A binder for this site on the anti-sigma factor antagonist from Actinoplanes faces a mixed chemical problem. The surface is mostly helical, with nonpolar side chains close to acidic, basic and hydroxyl groups. Covering nonpolar surface is generally favorable, but polar groups that lose their water need new partners.

Target sequence: MLPAPLWSAQVAAHDHTHTVTITGELDLHGADALRLLLIAELDTGDLSTVIADLADVTFLDSAALGALIRAYQHADDTGRQFLVRNPSRPVQRILEITGVNDILNPPADIKE

Starting minibinder, 94 residues: GPTREEFERFMKKNKALEIFLDYFRENVRETIRKKGVKISPERLEELIERFLKRKYKTLRDIVEIYVPAGDYNTFYDLFSLHLREAVKFVERNA

The predicted pose of the binder on its target:
């Protein structure tokens, strides 16, 4: 008797970039599935970048945050790029307080 | 002046942060050594302290949020993320 997932993901590929558009509530119950999805996309051959589009993510807890961090680390370990984009205001606040936003959501025109 | 409770809370909070920051420093040192980065000990310490000065508020907030909550899985993930960034910072500036 498992409840329906509170989130969904849709993958769009364009050139060497796969954008994973995530919708709904990301919590402990979805965190492992999210992590595995992102890693599978990162492990696709002929790919350089995976973007998690968070525009429709209404809730993100600490387990989901961990999933994003682990995807980033996997990308970095394998010479790929993992980014997040478009966090809602409440999600962005969490990413900023933890220092994740500067690392995973840098401005597109990054200055050193 | 502060109450006894305020004093104890301040001292416990700052002790936990200092233990964490020392652990962070040592892990940067060890990772840099294992990677074989050519850098003097003096330059390494300068870069570590420069990184920590810039990230102090962030690391303090992480400790203050996740240690009392007992959420060591998230705390470890955040530690690992920022450690990786510190190592990159040292490599770029070695």
């Amino acid at each position: 008797m498992l409840p329906a997932p509170l989130w969904s993901a849709q993958v769009a590929a364009h050139d060497h970039t796969h954008t994973v558009t995530i919708t709904g509530e990301l919590d402990l119950h979805g965190a492992d599935a999210l992590r595995l999805l992102l890693i599978a996309e990162l492990d696709t051959g002929d790919l350089s970048t995976v973007i998690a589009d968070l525009a429709d993510v209404t809730f993100l807890d600490s387990a989901a945050l961990g999933a994003l961090i682990r995807a980033y680390q996997h990308a970095d370990d394998t010479g790929r790029q993992f980014l997040v984009r478009n966090p809602s205001r409440p999600v962005q606040r969490i990413l900023e307080i933890t220092g994740v936003n500067d690392i995973l959501n840098p401005p597109a025109d990054i200055k050193e | 002046g502060p109450t006894r409770e305020e004093f104890e809370r301040f001292m416990k909070k700052n002790k936990a942060l200092e233990i964490f920051l020392d652990y962070f420093r040592e892990n940067v040192r060890e990772t840099i050594r294992k990677k074989g980065v050519k850098i003097s000990p003096e330059r390494l310490e300068e870069l570590i302290e420069r990184f920590l000065k810039r990230k102090y508020k962030t690391l303090r907030d992480i400790v203050e949020i996740y240690v009392p909550a007992g959420d060591y899985n998230t705390f470890y993930d955040l530690f690992s993320l920022h450690l990786r960034e510190a190592v990159k910072f040292v490599e770029r500036n070695a």

All structures and effects on binding described here are computed predictions, not laboratory measurements.

At the start, binder helix 4 supplies most of the contacts, joined by helix 3 and a loop. Each mutant is made from the best design so far, the incumbent, and compared with it. Mutations are always in the binder.

## Mutant 1

In what direction, if any, would Y66->S + R84->D move predicted binding? Sharply downward.

In the incumbent, binder Y66 on helix 3 rests against target T98, and binder R84 on helix 4 forms salt bridges with target D76 and D77. The mutant cannot be placed reliably. An aspartate facing two acids is plausibly repelled, though losing the tyrosine ring may also matter.

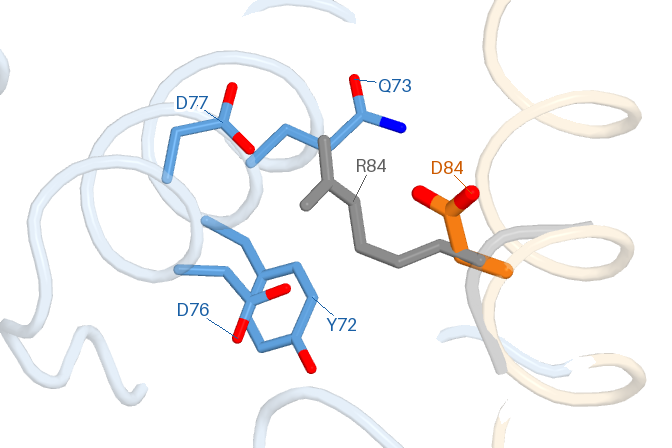
R84->D with target Y72, Q73, D76 and D77, showing the old side chain in gray, the new in orange and target residues in blue. These views use one predicted model apiece and draw its polar contacts as dashes; the text goes by what most predictions agree on, which may be fewer bonds.

## Mutant 2

Does V63->F + E85->Q reduce predicted binding? No, it increases it, and both mutations are carried forward.

Binder position 63 on helix 3 has no consistent target contact before or after. On helix 4, Q85 sheds the glutamate's charge but keeps its hydrogen bond to target Y72 and its packing against target I103. Binder D77 also gains packing against target R70. Neither mutation can be credited alone.

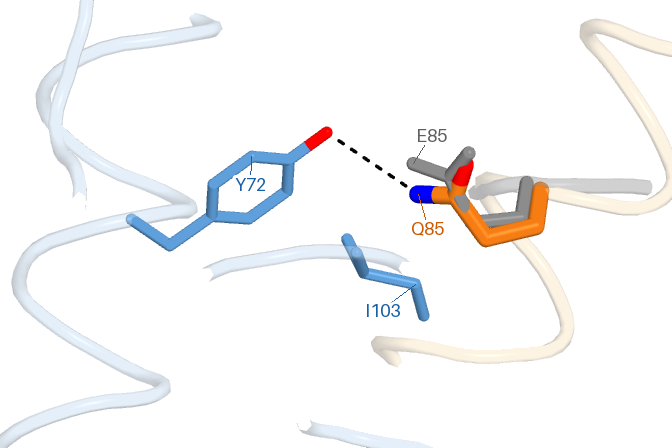
E85->Q with target Y72 and I103.

## Mutant 3

Where does L78->D + R84->L belong: stronger binder, weaker binder or no change? It is a much weaker binder, by prediction.

Binder L78 on helix 4 lies against target L65, I69 and T98, while binder R84 engages target Q73, D76 and D77. The mutant sits differently, and neither new residue keeps a steady contact. Putting charge on the nonpolar patch and hydrocarbon beside the acids probably mismatches both.

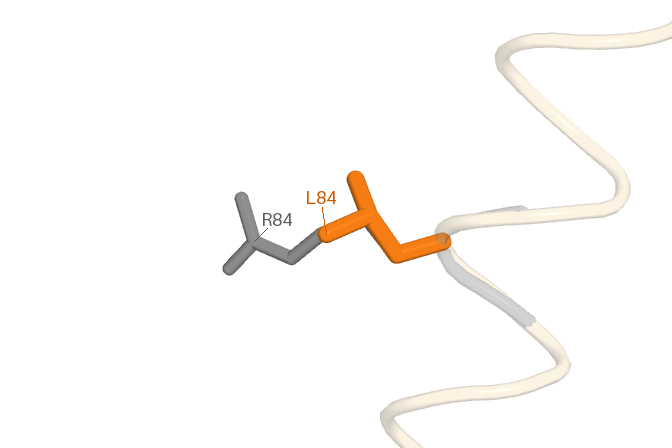
R84->L, with the old binder laid onto the new pose and no target residue near enough to draw.

## Mutant 4

Is L78->A + S80->N an improvement over the incumbent? No, it is predicted to be a large step backward.

No reliable arrangement of the complex emerges. Alanine is nonpolar but probably too short to cover target L65, I69 and T98 as leucine does. Binder S80 on helix 4 only grazes target Q73, although its replacement could contribute.

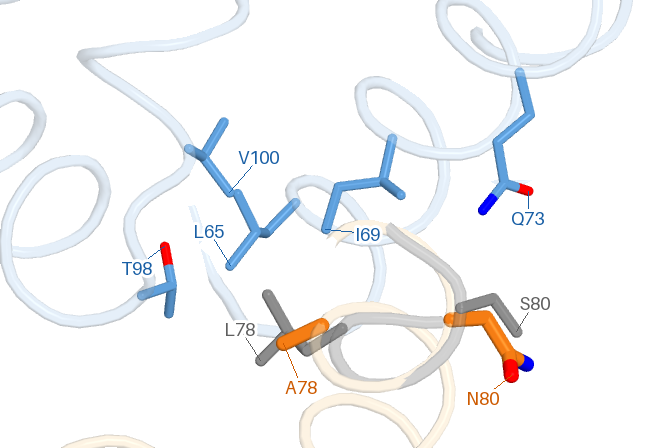
L78->A + S80->N with target L65, I69, Q73, T98 and V100.

## Mutant 5

What does Y66->Q + S80->Y do to modelled affinity? It reduces it greatly.

Binder Q66 loses the tyrosine's contact with target T98, and binder Y80, despite its size, still only brushes target Q73. Packing also disappears between binder I62 and target T98, and between binder D77 and target R70. The ring at 66 may help seat helix 3.

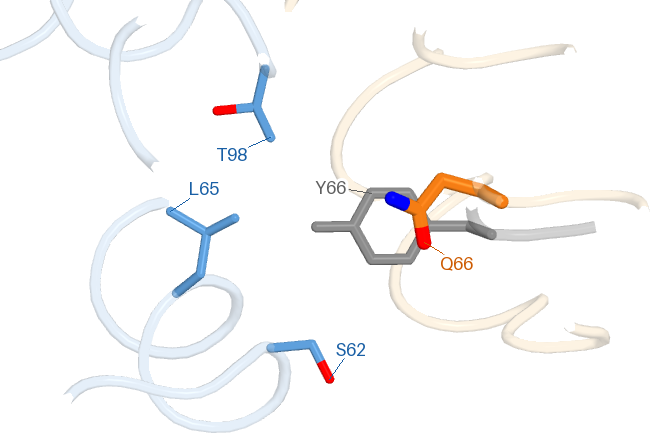
Y66->Q with target S62, L65 and T98.

## Mutant 6

Which way, if at all, would L78->R + L81->K move computed binding? Far downward.

Together, these helix 4 leucines cover target L65, I69, Y72, T98, V100 and I103. The mutant's placement is uncertain, likely because burying two positive charges on this largely nonpolar surface costs too much.

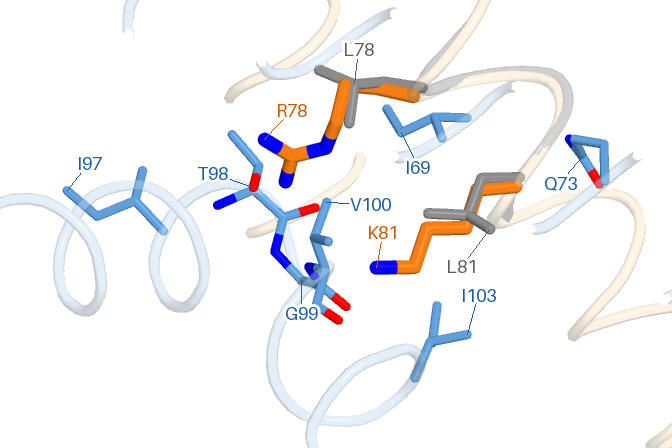
L78->R + L81->K laid onto the incumbent's pose, with target I69, Q73, I97, T98, G99, V100 and I103.

## Mutant 7

Is D77->E + R84->M expected to reduce binding? Yes, by a wide margin.

On helix 4, binder E77 preserves the packing against target I69 and R70 and the salt bridge to the latter. Binder M84 touches target Q73 but loses arginine's hydrogen bond there and its bridges to target D76 and D77. That missing charge pairing seems the likelier cause.

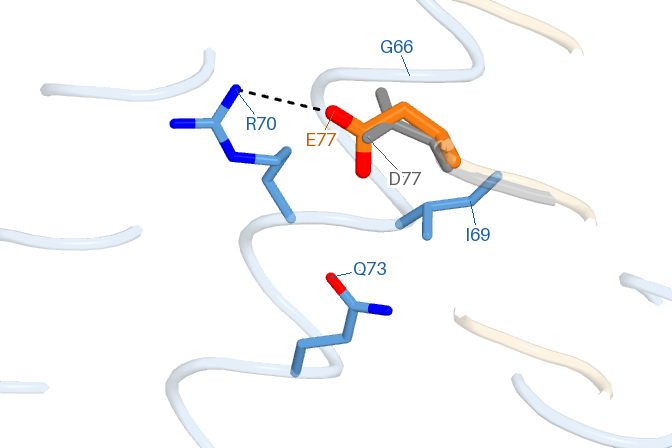
D77->E with target G66, I69, R70 and Q73.

## Mutant 8

Does D77->F + R84->Y give a stronger binder, a weaker one or no change? A far weaker one is predicted.

Binder F77 touches target G66 and gives up the salt bridge to target R70. Binder Y84 hydrogen-bonds to target D76 and D77, but a neutral hydroxyl may be a poor substitute for a positive charge. Binder D71 also loses its hydrogen bond to target S62, and binder L78 parts from target I69.

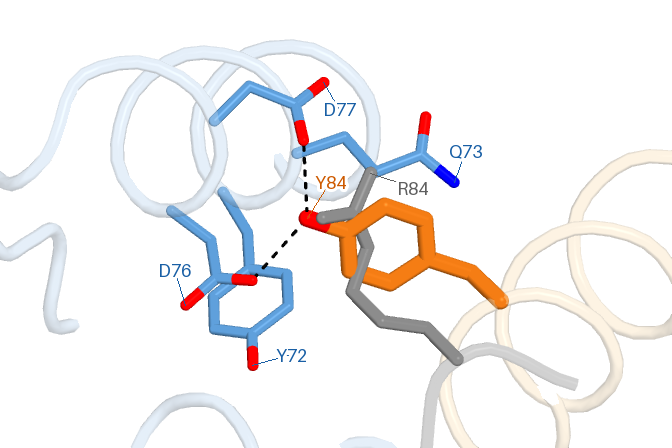
R84->Y with target Y72, Q73, D76 and D77.

## Mutant 9

Does I62->V + H82->F improve on the incumbent? Yes, predicted binding improves, and this mutant takes its place.

The smaller V62 on binder helix 3 still meets target T98. On helix 4, F82 gives up histidine's hydrogen bond to the target T98 backbone, stays against target G99 and reaches target I103. Added nonpolar contact might help, but the valine could equally be responsible. The gain comes even though binder L81 leaves target V100 and binder R4 approaches the like-charged target R70.

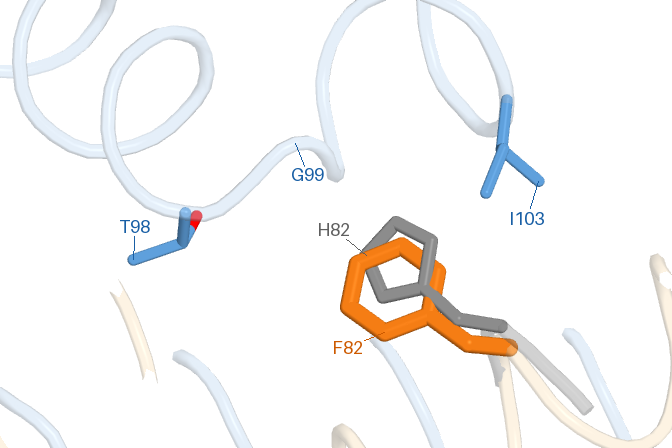
H82->F with target T98, G99 and I103.

## Mutant 10

How does D71->E + K88->E affect predicted affinity? It lowers it steeply.

In the binder loop, E71 retains the hydrogen bond to target S62. On helix 4, E88 replaces a salt bridge to target D76 with a probably repulsive pairing of acids. Despite some gains elsewhere, binder F82 loses its packing and binder Q85 its hydrogen bond to target Y72.

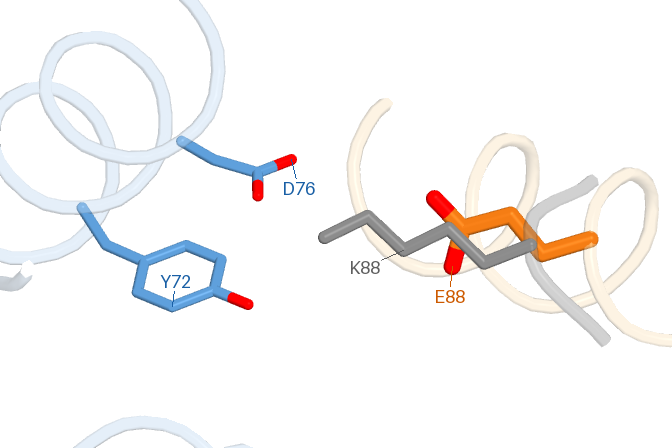
K88->E with target Y72 and D76.

## Mutant 11

In what direction, if any, does D77->E + S80->N shift modelled binding? Strongly downward.

Binder E77 remains against target I69 and R70, losing only target G66, while binder N80 skims target Q73 as serine does. These small contact changes do not explain so large a drop.

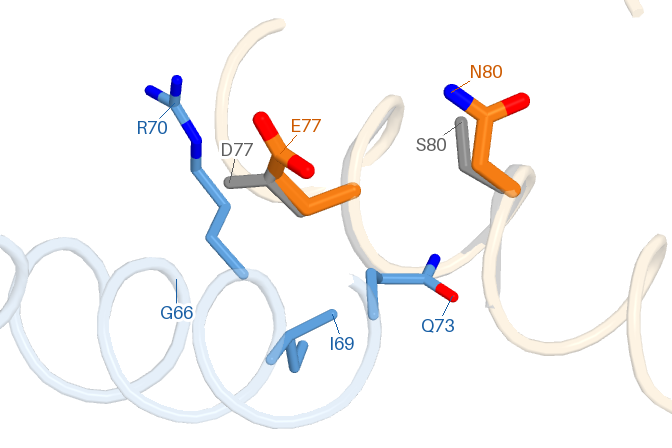
D77->E + S80->N with target G66, I69, R70 and Q73.

## Mutant 12

Does V62->P + K88->Y reduce computed binding? Yes, it reduces it.

Binder P62 still meets target T98, but proline lacks a backbone NH and may strain helix 3. Binder Y88 trades the salt bridge with target D76 for packing and a hydrogen bond, which may not fully replace the attraction between charges.

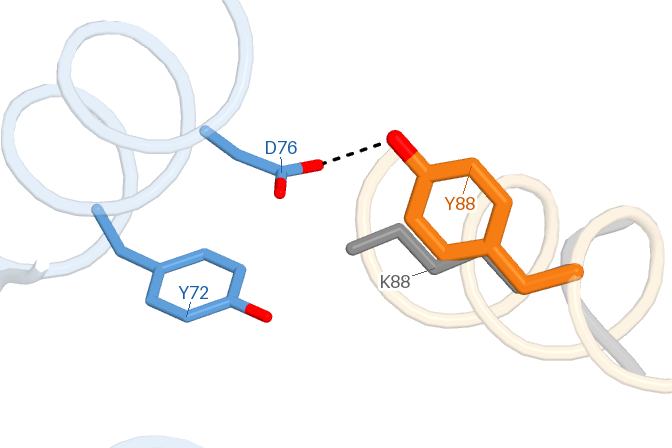
K88->Y with target Y72 and D76.

## Mutant 13

Stronger, weaker or unchanged: which describes binding with F82->I + K88->E? Much weaker, according to the prediction.

In the incumbent, binder F82 covers target G99 and I103, and binder K88 pairs with target D76. The mutant has no dependable pose. Charge reversal at 88 is again a suspect, and the beta-branched isoleucine may also suit the helix poorly.

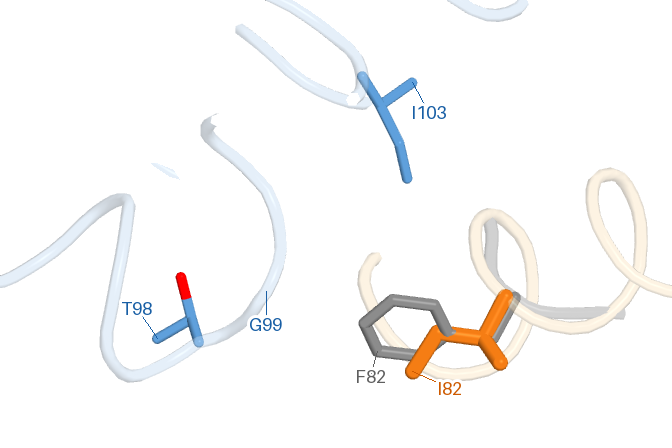
F82->I laid onto the incumbent's pose, with target T98, G99 and I103.

## Mutant 14

Is D61->H + R84->K an advance on the incumbent? No, predicted binding falls a long way.

Binder position 61 on helix 3 hardly reaches target I97 with either residue. Binder K84 keeps the bridges to target D76 and D77 and hydrogen-bonds to target Q73, but lacks arginine's packing. Binder Q85 also loses its bond to target Y72. Charge alone may be insufficient at 84, although the histidine could share the blame.

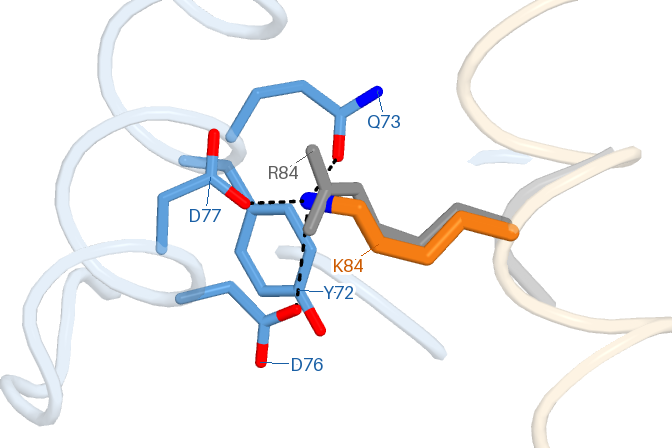
R84->K with target Y72, Q73, D76 and D77.

## Mutant 15

What is Y66->E + L78->G expected to do to affinity? Reduce it severely.

Binder Y66 now only brushes target S62, L65 and T98, whereas binder L78 packs against target I69 and T98. The mutant cannot be positioned with confidence. Glycine removes that nonpolar side chain and may loosen helix 4, while glutamate brings a charge with no obvious partner.

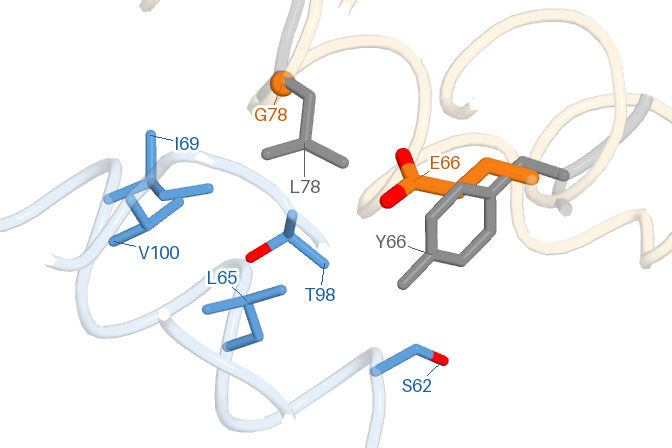
Y66->E + L78->G laid onto the incumbent's pose, with target S62, L65, I69, T98 and V100.

## Mutant 16

Which way, if any, would D61->T + F82->H move predicted binding? Upward, making this the new incumbent.

Binder T61 packs against target I97, plausibly because a neutral, methyl-bearing side chain suits isoleucine better than a carboxylate does. Restored binder H82 leaves target I103 but regains its hydrogen bond to the target T98 backbone. Binder T74 also bonds to the target S62 backbone, and binder L81 returns to target V100. Both directions of the swap at 82 accompany gains, so neither residue is shown to be superior.

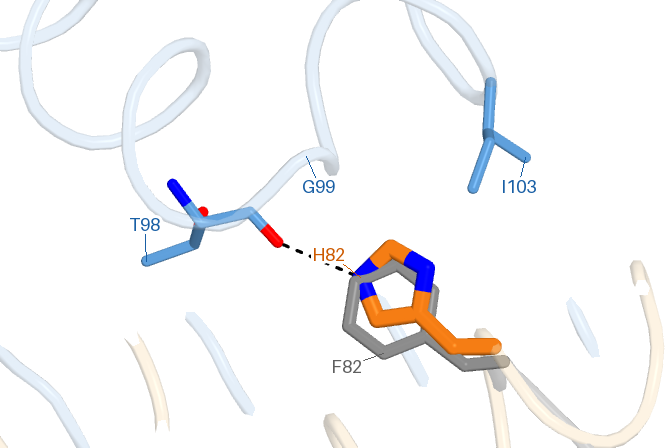
F82->H with target T98, G99 and I103.

## Mutant 17

Does R4->Y + L78->Y reduce modelled binding? Yes, drastically.

On binder helix 1, Y4 removes the like charge near target R70 and makes no lasting contact. Binder Y78 adds target L65 and V100 to leucine's contacts, but binder T61 loses target I97, and binder D71 and T74 lose their hydrogen bonds to target S62. The larger ring may displace the surrounding interface.

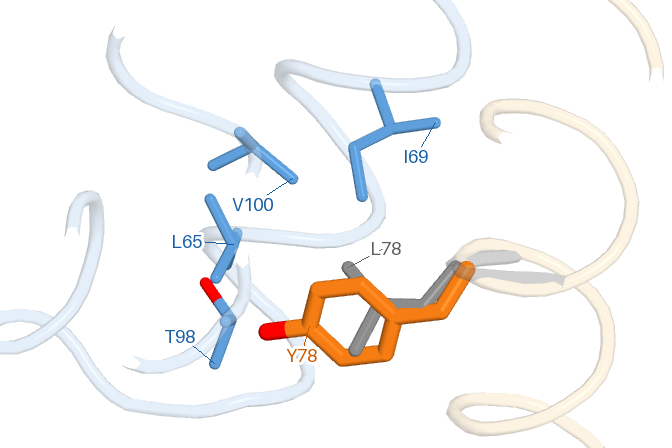
L78->Y with target L65, I69, T98 and V100.

## What the target favors

The best design is mutant 16, which carries D61->T + I62->V + V63->F + E85->Q relative to the start. It is predicted to bind far better than the starting design, with a confidently modelled interface.

Final sequence: GPTREEFERFMKKNKALEIFLDYFRENVRETIRKKGVKISPERLEELIERFLKRKYKTLRTVFEIYVPAGDYNTFYDLFSLHLRQAVKFVERNA

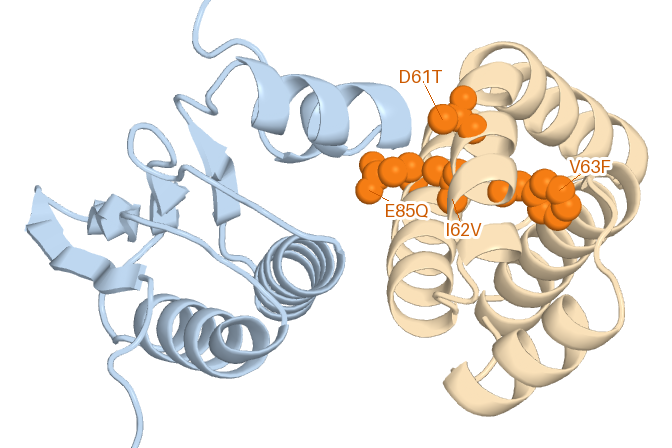
The final complex, with the target in pale blue, the binder in pale orange and side chains that differ from the start as orange spheres.

Because mutations come in pairs, preferences at single positions are inferences. The predictions favor a nonpolar center on binder helix 4, with leucines at 78 and 81 covering target I69, Y72, T98, V100 and I103. Every mutant with a charged, smaller or aromatic residue at 78 fares far worse.

Around that center, they favor complementary charges: binder D77 for target R70, binder R84 for target D76 and D77, and binder K88 for target D76. Hydrogen bonds complete the rim, from binder D71 and T74 to target S62, binder Q85 to target Y72, and binder H82 to the target T98 backbone, though phenylalanine is also tolerated at 82. On binder helix 3, compact T61 and V62 suit target I97 and T98.

The predictions argue against charge in the nonpolar center, acids at binder 84 or 88, proline at 62 and polar replacements for binder Y66. Even the conservative D77->E and R84->K appear only in much poorer mutants, suggesting that this target selects for side-chain shape as well as charge.